User: How can an antibody grip a site where greasy leucine and methionine side chains lie among polar groups that need hydrogen-bond partners once water is displaced? The site belongs to an RNA-binding protein from Bacteroidota.

The target sequence is: MRIHISNLHSNMLESDLQRLFSSYGEVEDVELVRDKLNNRSHGRAYVKMPVSGQAELAVSGLNGMVLQGKKIAVEQVMYDPVPHSSWSHTRDM

The starting antibody Fv is: VH: EVQLVESGGGVVQPGGSLRLSCVASGFTFSSYAMNWVRQAPGKGLEWVAFVGSGGIPKYYAESVRGRFTISRDDSKNTVFLQMDSLRPEDTAIYYCAKSSDDGERKQLLSVFDHWGQGTLVTVSS VL: QSALTQPASVSGSPGQSITISCTGTTSDVEDLYYVSWYQQHPGKAPKAIIFDNSKRASGISNRFSGSKFGNTASLTISGLQAEDEADYYCAAPSLSFEYLFGGGTKVTVL

Reply: All structures and outcomes here are model predictions, and none is an experimental measurement. HC and LC mark the antibody's heavy and light chains, numbered sequentially along each chain.

In the starting design, the second HC loop lies against target Leu20, Ser23 and Tyr24, while the third follows the target strand from Gly64 to Leu67. The LC loops reach from target His9 and Asn11 to Leu20 and Gln68. Each variant is compared with the template, meaning the best design so far.

User: What happens with HC K106Q in CDR-H3 together with LC Y33Q in CDR-L1?

Reply: This variant is a far poorer predicted binder, so the template stays. HC Lys106 hydrogen-bonds to the backbone of target Asn63, rests against Gly64 and Met65, and pairs backbone to backbone with Val66. LC Tyr33 covers target Gln68 and Gly69. With both glutamines, the antibody cannot be placed reliably. Losing lysine's reach and charge or tyrosine's broad ring could matter, but their effects cannot be separated.

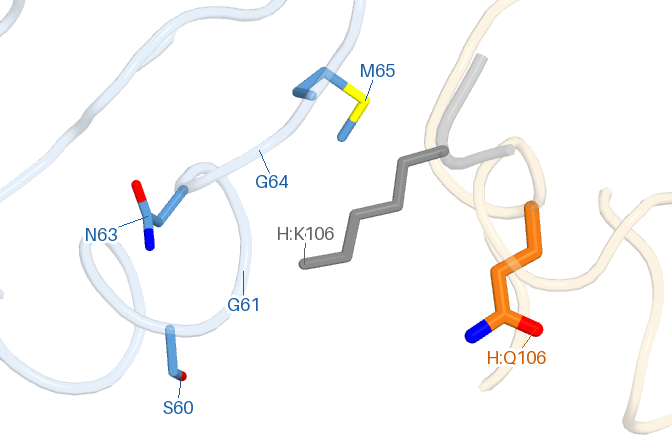
HC K106Q is overlaid on the template's pose near target Asn63, Gly64 and Met65, with the old side chain gray, the new one orange and target residues blue. In every panel, a dashed line is a polar contact in that particular model; the text counts only contacts that most of the models share.

User: What about LC S94P, in CDR-L3?

Reply: Predicted binding is about the same, and the template keeps serine. Either residue only grazes target Gln68. Elsewhere, target Arg19 gains a salt bridge with HC Glu62 and a hydrogen bond to the HC Tyr60 backbone, while LC hydrogen bonds to target Asn11 and Gln68 are lost. These shifts may offset each other.

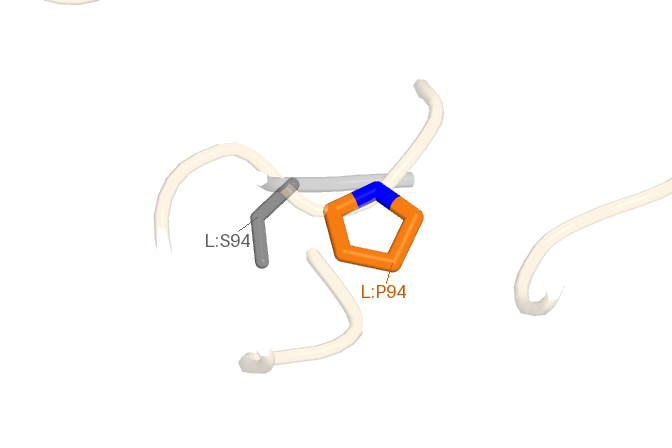
LC S94P is shown with the template laid onto the variant's pose and no target residue near enough to draw.

User: And LC S94Q at the same position?

Reply: Glutamine makes a much poorer predicted binder and is not kept. The variant has no dependable pose, which serine's marginal contact with target Gln68 does not explain. Since proline is tolerated, this loop may accommodate compact residues more easily than long ones.

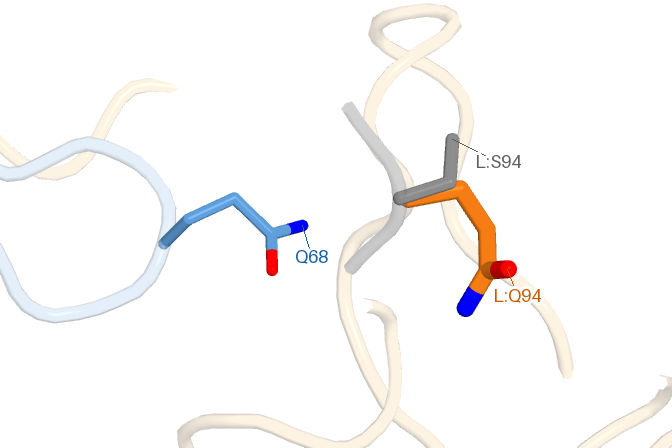
LC S94Q is shown beside target Gln68.

User: How does LC F97V, further along CDR-L3, fare?

Reply: It is a better predicted binder and becomes the template. LC Phe97 touches target Met12, Asp16, Leu20 and Leu67, whereas valine touches only Leu20. Meanwhile, HC framework residue Arg65 comes to rest against target Arg19. A smaller hydrophobic side chain may let the surfaces settle together more comfortably, even though it reaches fewer residues itself.

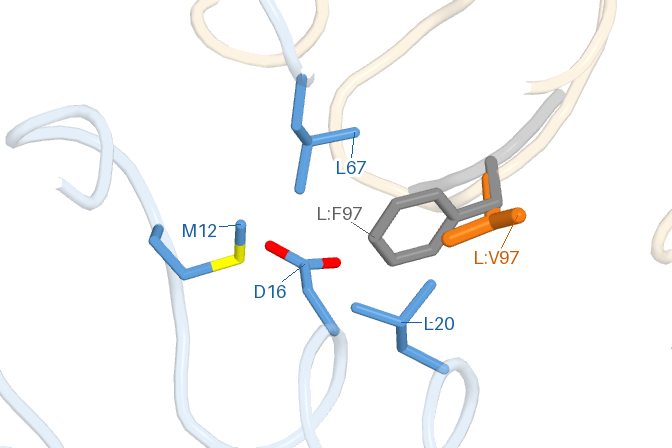
LC F97V appears among target Met12, Asp16, Leu20 and Leu67.

User: What does HC S53N do in CDR-H2?

Reply: It leaves predicted binding essentially unchanged and is not adopted. Neither serine nor asparagine makes a lasting target contact. LC Leu95 picks up contact with target Met12, without evident benefit.

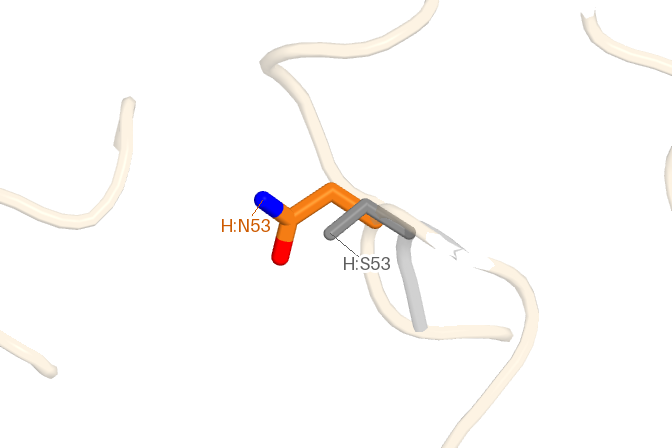
HC S53N is shown with no target residue within drawing distance.

User: Suppose LC P93T and LC L95H are combined in CDR-L3?

Reply: The result is a poorer predicted binder, so both are dropped. The LC Pro93 backbone hydrogen-bonds to target Gln68, while threonine has no stable contact. LC Leu95 lies against target His9, Asn11 and Gln68, but histidine retains only Asn11. Hydrogen bonds from LC Ser27 and Glu30 to target Asn11 also disappear. The light chain's hold seems to loosen, though either replacement could be responsible.

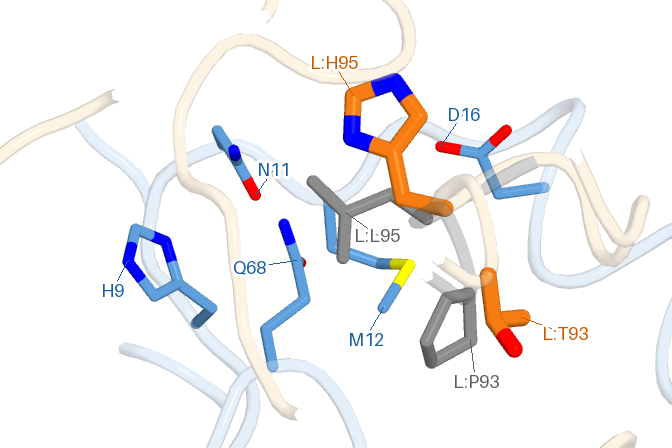
LC P93T and L95H are shown with target His9, Asn11, Met12, Asp16 and Gln68.

User: What comes of LC V97H?

Reply: This is a far poorer predicted binder, and valine stays. Valine sits against target Leu20, whereas the histidine variant finds no convincing placement. Size alone is an unlikely cause, because the larger phenylalanine can occupy this position. More plausibly, histidine's polar ring is ill suited to the mostly hydrophobic surroundings.

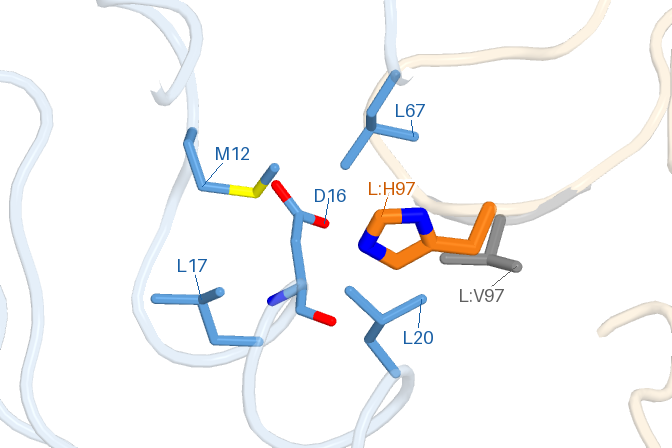
LC V97H is overlaid on the template's pose near target Met12, Asp16, Leu20 and Leu67.

User: How about HC P57L, in CDR-H2?

Reply: Leucine gives a much poorer predicted binder, leaving the template as it is. HC Pro57 rests against target Tyr24, and no reliable pose emerges with leucine. Proline both stacks well on aromatic rings and restricts the backbone, so leucine may fail to preserve either the fit or the loop's shape.

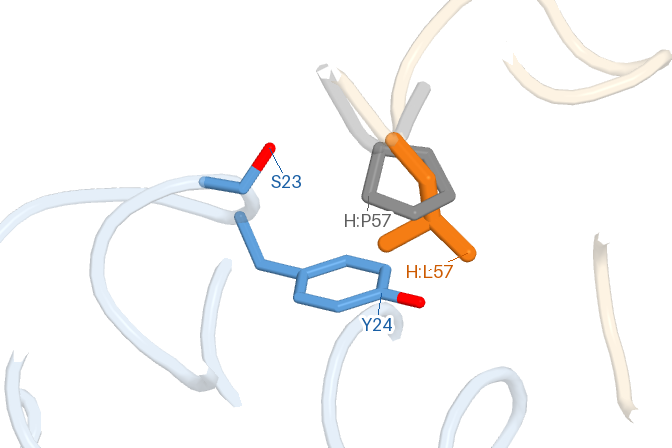
HC P57L is overlaid on the template's pose beside target Ser23 and Tyr24.

User: What is the outcome of LC P93D?

Reply: The variant is a better predicted binder and takes over as the template. Aspartate keeps proline's backbone hydrogen bond to target Gln68, adds bonds to that residue's backbone and side chain, and nestles against Leu67 and Gln68. HC Leu108 also gains a backbone pairing with target Val66. The carboxylate probably supplies well-placed acceptors for the target's NH groups, a role threonine does not fill in the earlier paired variant.

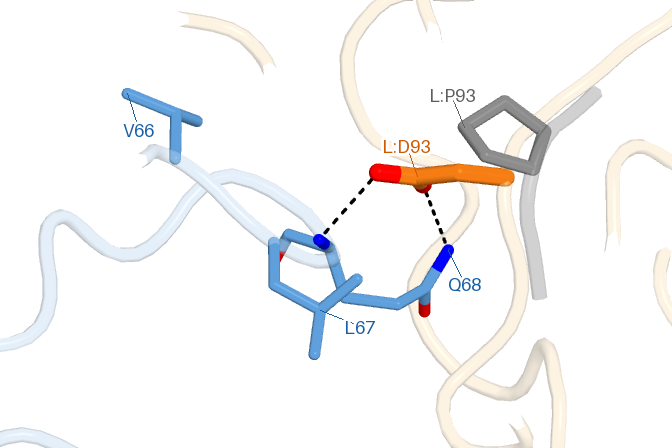
LC P93D is shown alongside target Val66, Leu67 and Gln68.

User: And HC P57Y with HC Y59F, both in CDR-H2?

Reply: Together they make a far poorer predicted binder, and neither is retained. In the template, HC Pro57 meets target Tyr24, while HC Tyr59 lies against target Leu20 and Ser23 and hydrogen-bonds to the Leu20 backbone. The variant's pose is uncertain. Phenylalanine lacks the hydroxyl for that bond, and tyrosine is much bulkier than proline, so either change could contribute.

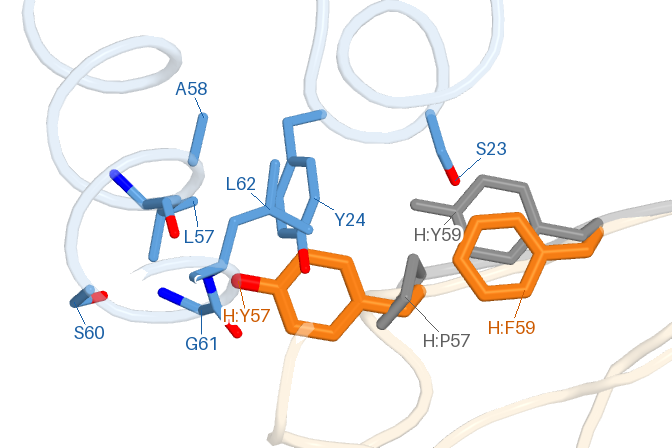
HC P57Y and Y59F are overlaid on the template's pose near target residues including Ser23, Tyr24, Gly61 and Leu62.

User: What about HC L109F and HC F112L, in CDR-H3?

Reply: This pair yields a better predicted binder, and both enter the template. HC Leu109 has no steady contact, but phenylalanine there reaches target Leu67. HC position 112 makes no consistent contact with either side chain. Extra hydrophobic cover for target Leu67 is a plausible explanation, although HC Leu112 could help by reshaping the loop's base. Neither replacement is tested alone.

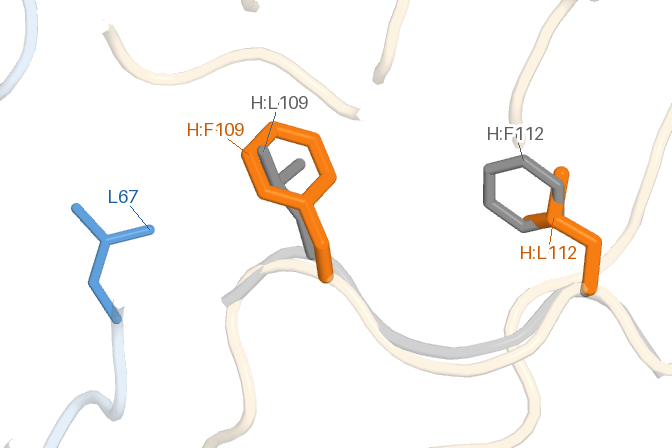
HC L109F and F112L are shown with target Leu67.

User: How does HC S53N fare when paired with LC Y33D?

Reply: It is neither a clearly better nor a clearly poorer predicted binder, so the template stands. HC position 53 still has no lasting contact. LC Tyr33 covers target Gln68 and Gly69, whereas aspartate meets only Gly69. LC Val29 and Glu30 now engage target Gln68, perhaps compensating, while HC Leu108 loses its backbone bond to target Val66 and HC Phe109 leaves target Leu67.

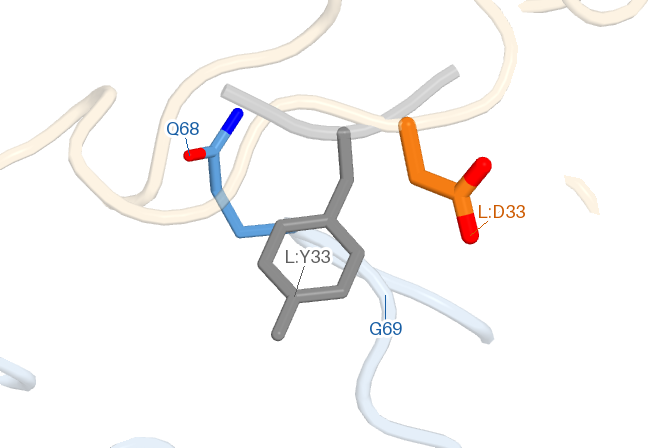
LC Y33D appears next to target Gln68 and Gly69.

User: And HC S53N alone on this template?

Reply: Predicted binding stays level, and serine remains. Neither side chain engages the target steadily, and no contacts change elsewhere. This suggests that LC Y33D is also roughly neutral in the preceding pair.

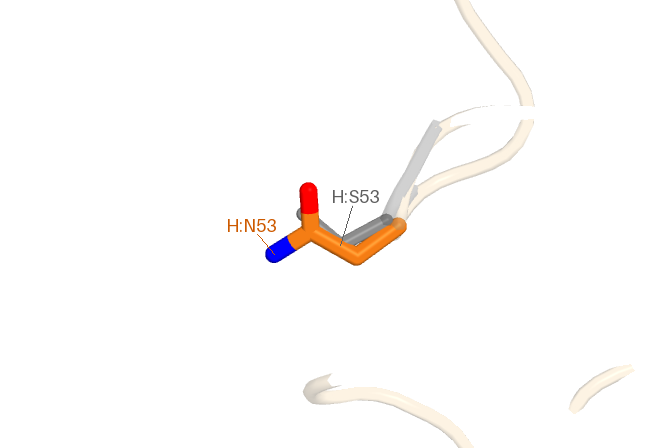
HC S53N is shown on its own, with no target residue close enough to include.

User: What happens with LC S96G, in CDR-L3?

Reply: Glycine produces a poorer predicted binder and is set aside. The backbone hydrogen bond from this position to target Arg19 survives. However, HC Phe109 and LC Asp93 lose contact with target Leu67, and LC Glu30 loses its hydrogen bond to target Asn11. Glycine's flexibility may unsettle the loop and its neighbours.

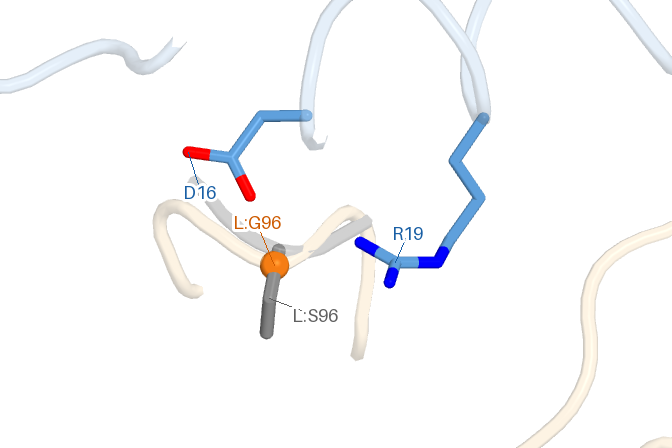
LC S96G is shown near target Asp16 and Arg19.

User: What does HC P57M do?

Reply: It makes a poorer predicted binder, so proline is kept. Methionine preserves the contact with target Tyr24 and also reaches Met65. Yet HC Phe109 comes away from target Leu67, and the LC Asp31 backbone loses a hydrogen bond to target Gln68. As with leucine, giving up a compact, rigid residue may disturb the wider fit.

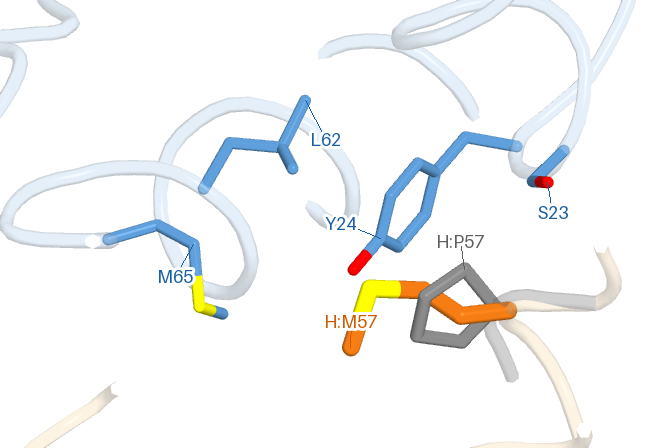
HC P57M appears with target Ser23, Tyr24, Leu62 and Met65.

User: Which design is best overall?

Reply: The template carrying LC F97V, LC P93D, HC L109F and HC F112L is a far better predicted binder than the starting design, with a confidently modelled interface.

Its sequence is: VH: EVQLVESGGGVVQPGGSLRLSCVASGFTFSSYAMNWVRQAPGKGLEWVAFVGSGGIPKYYAESVRGRFTISRDDSKNTVFLQMDSLRPEDTAIYYCAKSSDDGERKQLFSVLDHWGQGTLVTVSS VL: QSALTQPASVSGSPGQSITISCTGTTSDVEDLYYVSWYQQHPGKAPKAIIFDNSKRASGISNRFSGSKFGNTASLTISGLQAEDEADYYCAADSLSVEYLFGGGTKVTVL

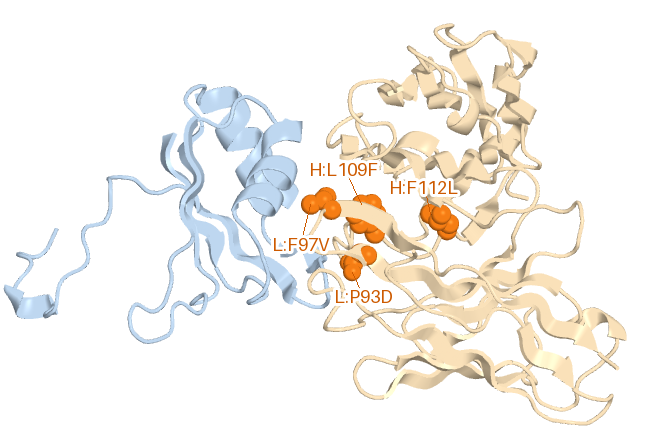
The whole final complex shows the target in pale blue, the antibody in pale orange and side chains that differ from the start as orange spheres.

User: What does this target want from a binder?

Reply: The predictions favor hydrophobic cover for target Leu67, supplied by HC Leu108 and Phe109, beside a short hydrogen-bond acceptor for target Gln68, supplied by LC Asp93. They also favor a small nonpolar residue at LC 97 against target Leu20, and proline at HC 57 against target Tyr24.

The favored design retains HC Lys106 along the target strand, HC Tyr59 bonded to the target Leu20 backbone, and LC Leu95 against target His9 and Asn11, although these are changed only in paired variants. The replacements to avoid are histidine at LC 97, larger side chains at HC 57, glutamine at LC 94 and glycine at LC 96. Across this site, the predictions appear to reward the fit of whole loops more than the reach of any one side chain.